User: The target is the bacterial chemotaxis protein methyltransferase CheR.

Target sequence: MNSTVDTTGGAPNRRILLVDDSVDAALAMGMLLEALGHEVRTEHDGPRALASIDDFRPDVVVLDIGLPGMDGFEVAREMRKRDVTKHALMLAMTGYGSDADRADALAAGFDHHLTKPVSIDALEALLK

Starting minibinder: SEEEAAKSAEEIAILLSQFKELIKRAVKEGDEELLEKMKRIFEEKAPGKVDEFERIYEEVVAAQ

Predicted structure:
């Protein structure tokens, strides 16, 4: 009888960089994703997000395109130029009712877009 | 503005409801490891909300 299972449990499923200028929303979403087994780093503006990628090396970037200052499309284009993130799964978050940004998000290099408020189950489905 | 505050509050409320749904799932499945992980995450990331986590847990258990 095979009584031991080598689960390597506790290993994160994904390394997720979550970028959202709403501190409370980013905190809440990050905590949900951590509970689901992911390793999450949060940043609240584009420059800090870009500064983090060499250290954190994300597999997934979830990015609010409505960031103040450097916009989310610019952040995505920069990440697609960098070896560490050019192949990362990049998901755009758009504001409530802002479907107009879908085509622009895909052109900037996002793989999918999500309309806020984001369903964690919908996000999980894209991570698989 | 009041409209911006209302939208932010709505977003946070929806995220909180998703926490409650995850707690319900863990309780139903008897996933004690997930429940302990969630409590640890609240203690580390949102210590002022640990009582709220406990209250939600009690509500979920009471509704079983």

Model: All structures and binding changes here are computed predictions of each variant's interface, not measurements.

User: What happens with binder mutations Phe19 to Ala and Leu22 to Pro?

Model: Predicted affinity decreases, so the starting design remains the reference. In the binder's first helix, Phe19 lies against target Ala28, Met31 and Leu32, whereas alanine only grazes Leu32. Pro22 still meets target Leu36, but the binder shifts. Lost nonpolar contact and proline's tendency to disrupt helices could both contribute.

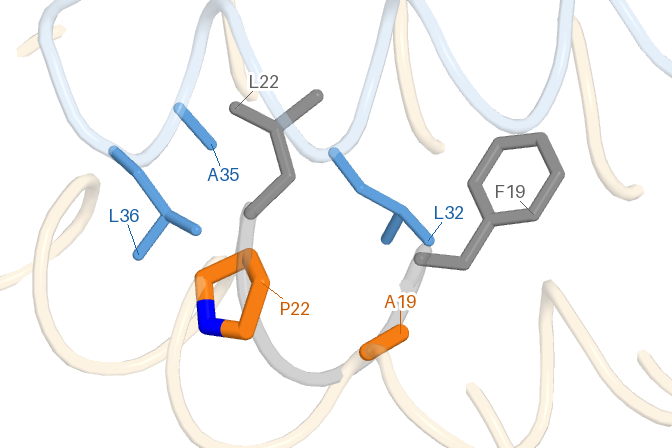
Phe19 to Ala and Leu22 to Pro near target Leu32, Ala35 and Leu36, with old side chains gray, new ones orange and target residues blue. Dashes in these pictures mark polar contacts in a single prediction; the text goes by what most predictions agree on, which may be fewer bonds.

User: What about Gln18 to Arg with Ile41 to Val?

Model: This variant scores far below the reference, with no reliable placement. Binder Gln18 normally hydrogen-bonds to the backbone of target Val118 and Ile120, while Ile41, in the second helix, covers target Met31, Glu34 and Ala35. Arginine may fit poorly, and valine offers less nonpolar surface.

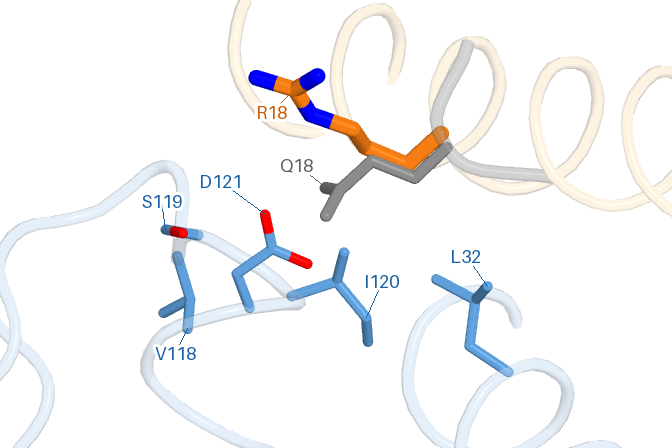
Gln18 to Arg near target Leu32, Val118 and Ile120.

User: And Ala5 to Pro with Ala6 to Phe?

Model: The modelled interface improves, and this becomes the reference. Neither loop position holds a steady target contact before or after. Binder Gln18 gains contact with target Leu32 but loses its hydrogen bond to target Ile120, so the contacts do not clearly explain the gain.

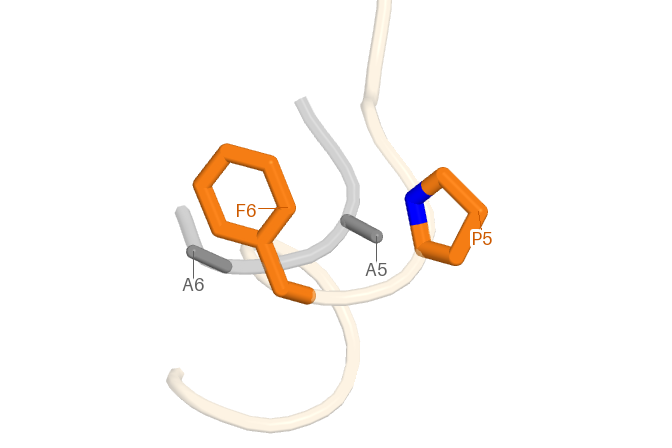
Ala5 to Pro and Ala6 to Phe, with the old binder overlaid on the new pose.

User: How do Phe19 to Tyr and Phe42 to His fare?

Model: They are predicted to weaken binding greatly. Tyr19 keeps target Met31 and Leu32 but loses Ala35, and His42 only brushes the Met31 that Phe42 rested against. Binder Arg25 also loses a salt bridge to target Glu124. Both new rings are more polar, which probably suits this greasy patch poorly.

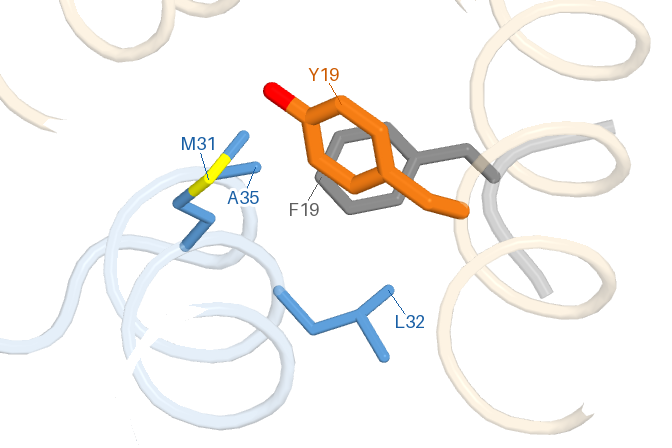
Phe19 to Tyr beside target Met31, Leu32 and Ala35.

User: What do Glu2 to Gln and Ile41 to Glu do?

Model: Predicted affinity decreases sharply, and the binder's position becomes uncertain. Glu2 has no lasting target contact, so suspicion falls on Glu41, which would put a negative charge beside target Met31 and acidic Glu34. The pairing leaves that unproven.

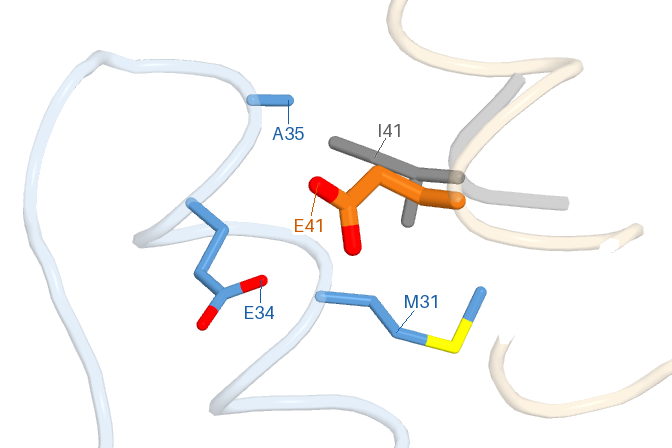
Ile41 to Glu near target Met31, Glu34 and Ala35.

User: How about Gln18 to Leu with Lys37 to Val?

Model: The pair is predicted to be beneficial and joins the reference. Leu18 gives up glutamine's hydrogen bond to target Val118 and nestles against target Leu32 and Ile120. Val37 makes less contact with target Ala35 than lysine did. A better nonpolar match at position 18 is plausible, though neither mutation is tested alone.

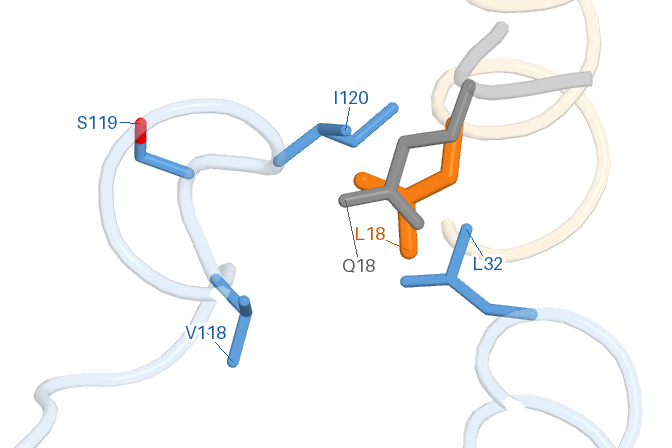
Gln18 to Leu among target Leu32, Val118 and Ile120.

User: What follows from Phe19 to Trp and Lys45 to Leu?

Model: The modelled interface deteriorates severely, leaving no dependable arrangement. Tryptophan may be too bulky for Phe19's place against target Met31, Leu32 and Ala35. Binder Lys45 lies along target Leu27 and Met31 and forms a salt bridge with Glu34, which leucine cannot do.

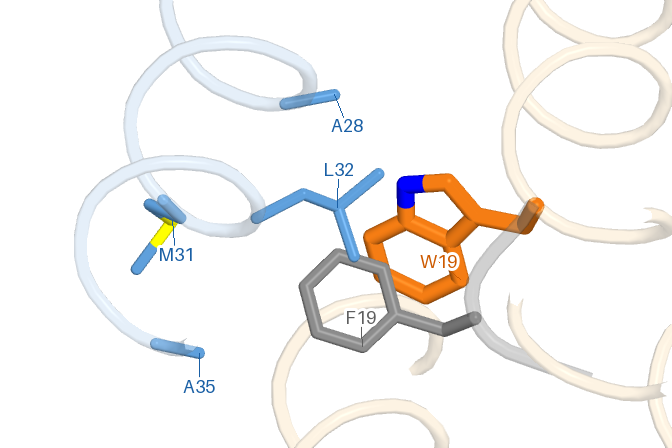
Phe19 to Trp near target Ala28, Met31, Leu32 and Ala35.

User: And Ile41 to Arg with Lys45 to Asp?

Model: These are predicted to be strongly deleterious, and the binder cannot be placed with confidence. Arginine would bring charge to Ile41's largely nonpolar site, while aspartate could turn Lys45's attraction to target Glu34 into repulsion.

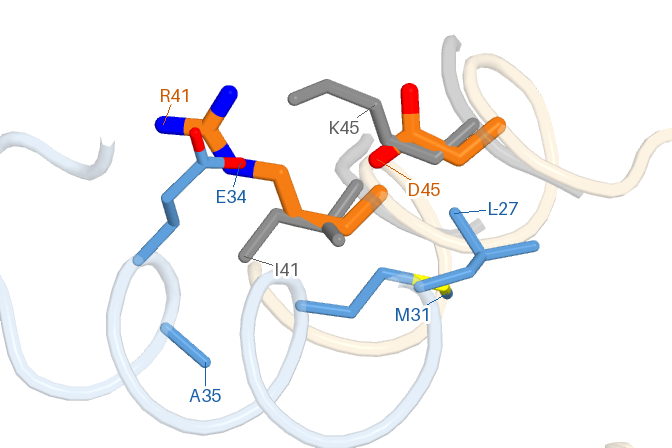
Ile41 to Arg and Lys45 to Asp near target Leu27, Met31 and Glu34.

User: What about Lys7 to Arg and Lys45 to Arg?

Model: The variant scores far below the reference. Binder position 7 loses its backbone hydrogen bond to target Asp24. Arg45 retains target Met31 and the Glu34 salt bridge but leaves Leu27. Both charges are preserved, so side-chain shape may matter at one or both sites.

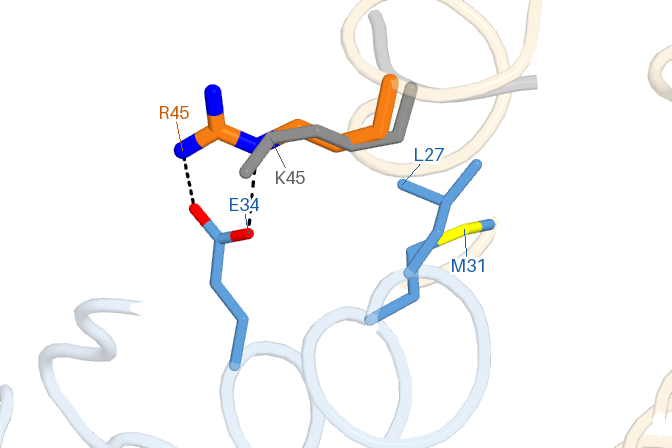
Lys45 to Arg beside target Leu27, Met31 and Glu34.

User: How do Glu11 to Ser and Glu21 to Gln compare?

Model: They are predicted to strengthen binding, and both carry forward into the reference. Glu11 lay against target Asp24 and Ala25, whereas Ser11 hydrogen-bonds to Asp24. Glu21 hardly reached target Ile120, whereas Gln21 hydrogen-bonds to the backbone of Val118 and Ile120. Binder Leu18 also trades target Ile120 for Ala28 and Met29. Replacing acids with neutral hydrogen-bond donors may suit both sites.

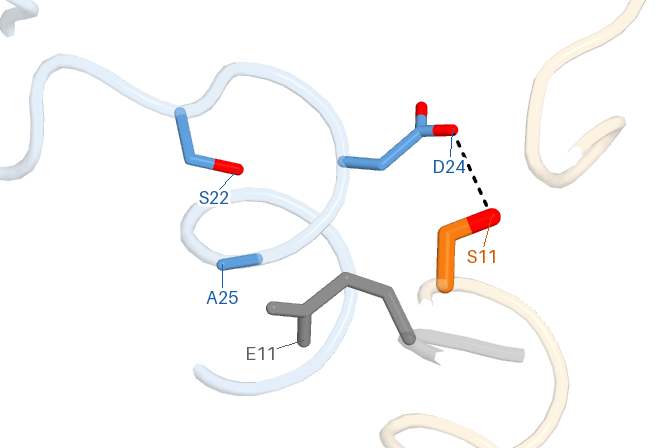
Glu11 to Ser near target Ser22, Asp24 and Ala25.

User: What happens with Ser11 to Asn and Leu18 to Ile?

Model: Predicted affinity decreases. Asn11 preserves the hydrogen bond to target Asp24, but Ile18 loses target Ala28 and Met29, keeping Leu32. Binder Gln21 also loses its bond to target Val118. Isoleucine branches closer to the backbone and may fill this space less well.

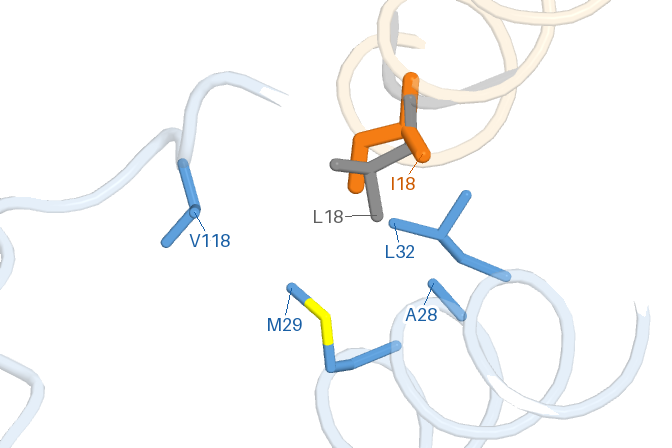
Leu18 to Ile among target Ala28, Met29 and Leu32.

User: And Pro5 to Glu with Ile41 to Val?

Model: The modelled interface deteriorates greatly. In the current reference, binder Pro5 rests on target Leu27. Glu5 merely skims target Asp24, and binder Phe6 loses its backbone hydrogen bond to that residue. Val41 keeps isoleucine's partners, which suggests a disturbed loop, although valine also appeared in an earlier low-scoring variant.

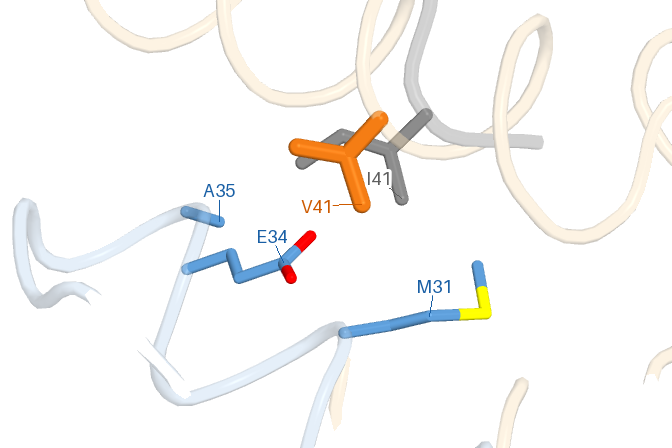
Ile41 to Val beside target Met31, Glu34 and Ala35.

User: What do Phe6 to Asp and Leu15 to Ala do?

Model: They are predicted to weaken binding substantially. Phe6 now spreads across target Asp24, Leu27, Ala28 and Met31, whereas aspartate finds no stable contact, perhaps repelled by Asp24. Ala15 keeps target Ala28 but loses Met31. The binder shifts, and its Ser11 no longer bonds to target Asp24.

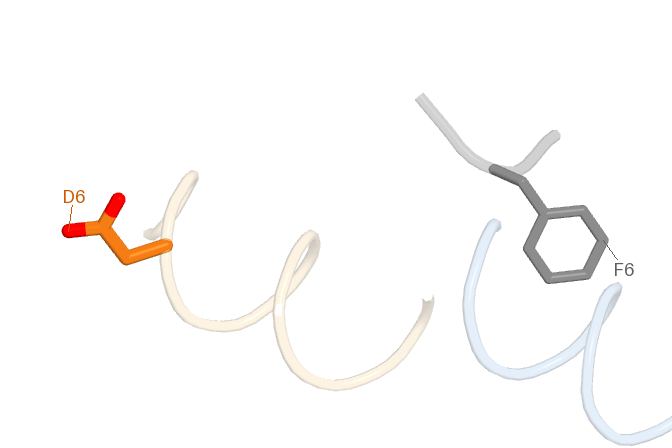
Phe6 to Asp, with the old binder overlaid on the new pose.

User: How about Leu22 to Met with Phe42 to Leu?

Model: This scores below the reference. Met22 retains target Leu32 and Leu36 but loses Ile120. Leu42 still meets target Met31, yet binder Leu15 and Phe19 lose contact with it. Both replacements are nonpolar, so shape seems to count alongside hydrophobicity.

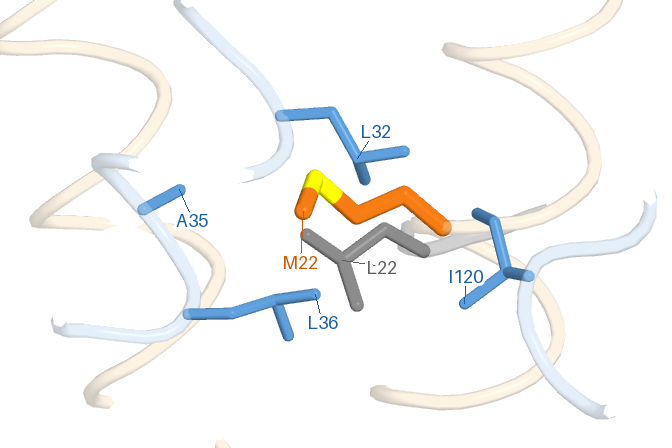
Leu22 to Met near target Leu32, Leu36 and Ile120.

User: What about Leu15 to Tyr and Ile41 to Tyr?

Model: Predicted affinity decreases steeply, and no trustworthy binding position emerges. Both original side chains touch target Met31, with binder Leu15 also against target Ala28. Large rings with polar tips may not fit so close to the target helix.

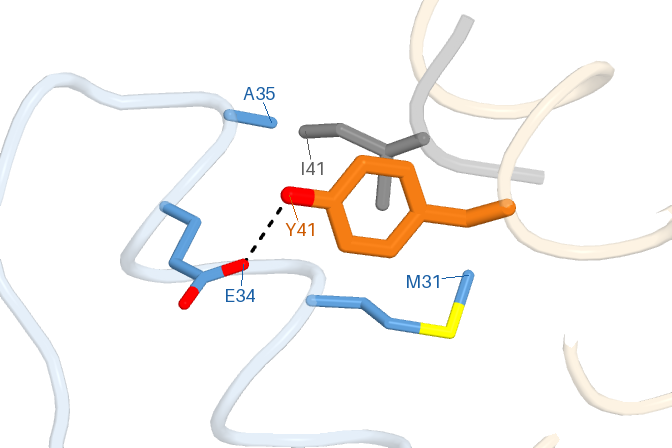
Ile41 to Tyr near target Met31, Glu34 and Ala35.

User: And Leu18 to Arg with Ala46 to Phe?

Model: The combination is predicted to be highly deleterious, and the binder sits differently. Arg18 leaves leucine's site at target Ala28, Met29 and Leu32 for Met31. Phe46 loses alanine's contact with target Met31 and scarcely reaches Leu32. Buried charge, added bulk or both could drive the rearrangement.

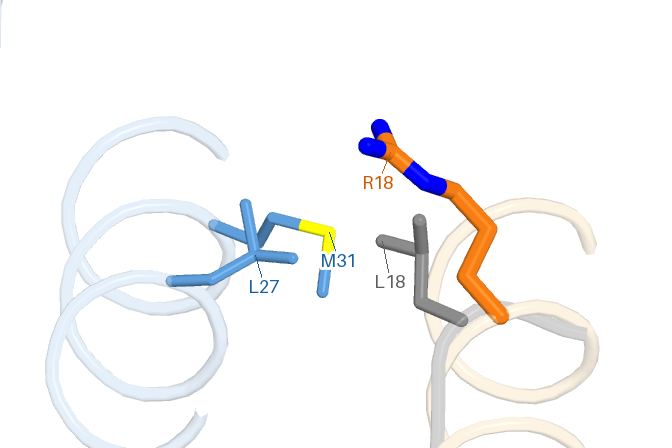
Leu18 to Arg near target Leu27 and Met31, with the old binder overlaid on the new pose.

User: What follows from Phe6 to Arg and Leu22 to Ser?

Model: The variant scores far below the reference, with its placement unresolved. Arginine replaces the ring covering target Leu27, Ala28 and Met31, and serine is probably too small and polar to span target Leu32, Leu36 and Ile120 as leucine does.

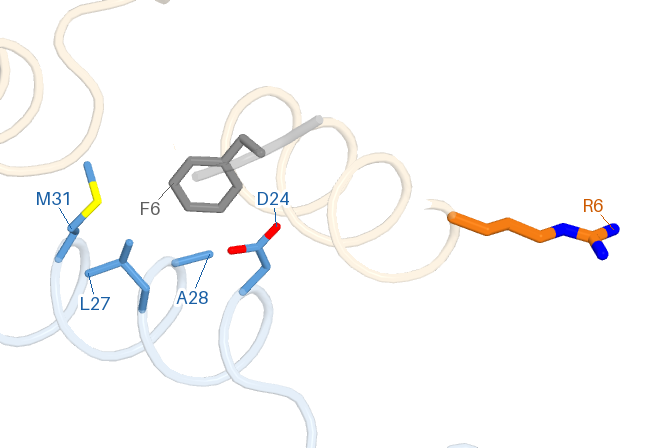
Phe6 to Arg near target Asp24, Leu27, Ala28 and Met31, with the variant overlaid on the reference pose.

User: How do Phe6 to Ile and Lys7 to Arg fare?

Model: Predicted affinity decreases greatly. Ile6 retains only a glancing contact with target Asp24, and binder Pro5 loses target Leu27. Position 7 makes little contact either way. The missing ring is a likely cause, though Arg7 has accompanied a large drop before.

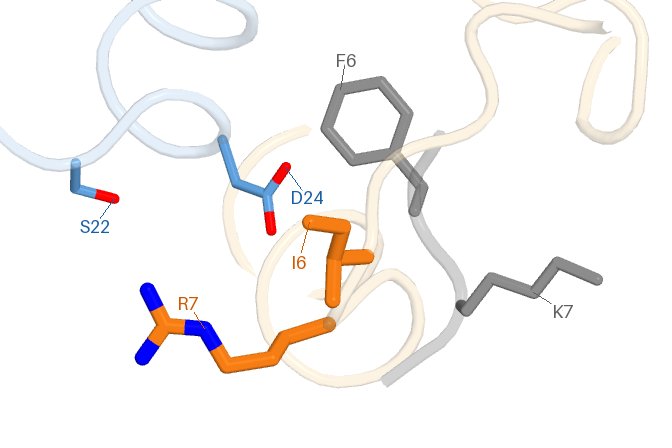
Phe6 to Ile and Lys7 to Arg near target Ser22 and Asp24, with the old binder overlaid on the new pose.

User: What about Phe6 to Leu with Ile41 to Ala?

Model: The modelled interface deteriorates sharply. Leu6 holds none of phenylalanine's contacts, and Ala41 only grazes target Met31, losing Glu34 and Ala35. Binder Pro5 leaves target Leu27, and binder Ser11 loses its bond to target Asp24. These smaller side chains apparently cannot cover the same surface.

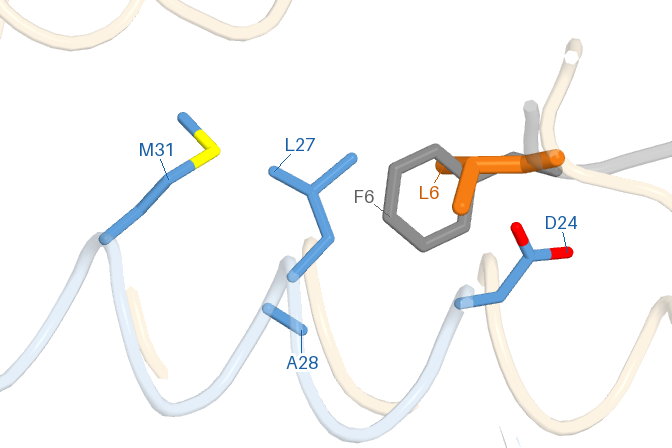
Phe6 to Leu near target Asp24, Leu27, Ala28 and Met31.

User: Which design is best overall?

Model: It is the reference carrying Ala5 to Pro, Ala6 to Phe, Glu11 to Ser, Gln18 to Leu, Glu21 to Gln and Lys37 to Val. It scores far above the start, with a confidently predicted interface.

Final sequence: SEEEPFKSAESIAILLSLFKQLIKRAVKEGDEELLEVMKRIFEEKAPGKVDEFERIYEEVVAAQ

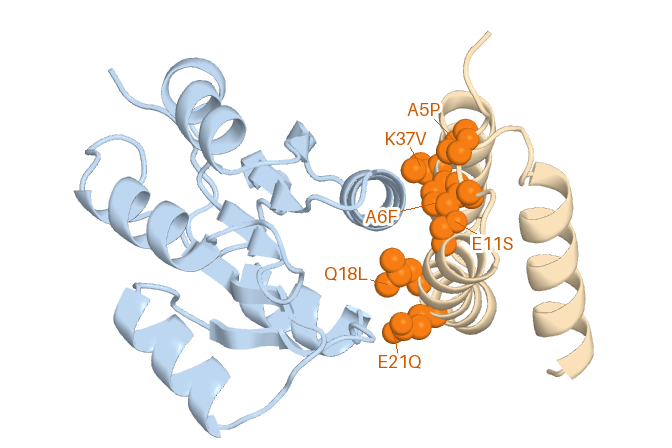
The final complex, with the target pale blue, the binder pale orange and side chains that differ from the start as orange spheres.

User: What does this target want from a binder?

Model: The predictions favor closely fitted nonpolar cover for the target helix from Leu27 to Leu36, especially around Met31 and Leu32. The binder supplies Pro5 and Phe6 from a loop, leucines at 15, 18 and 22 and Phe19 from its first helix, and Val37, Ile41 and Phe42 from its second, with small Ala46 just beyond.

Around that patch, they favor neutral hydrogen-bonding side chains: binder Ser11 for target Asp24, and binder Gln21 for the target backbone at Val118 and Ile120. Positive charges sit at the edges, where binder Arg25 pairs with target Asp121 and Glu124, and binder Lys45 with target Glu34.

They disfavor charged or polar residues within the patch, proline in the first helix, larger rings at binder positions 15, 19 and 41, and replacing Phe6, Ile41 or Lys45, even with similar residues. Because the mutations come in pairs, each single-position preference remains an inference.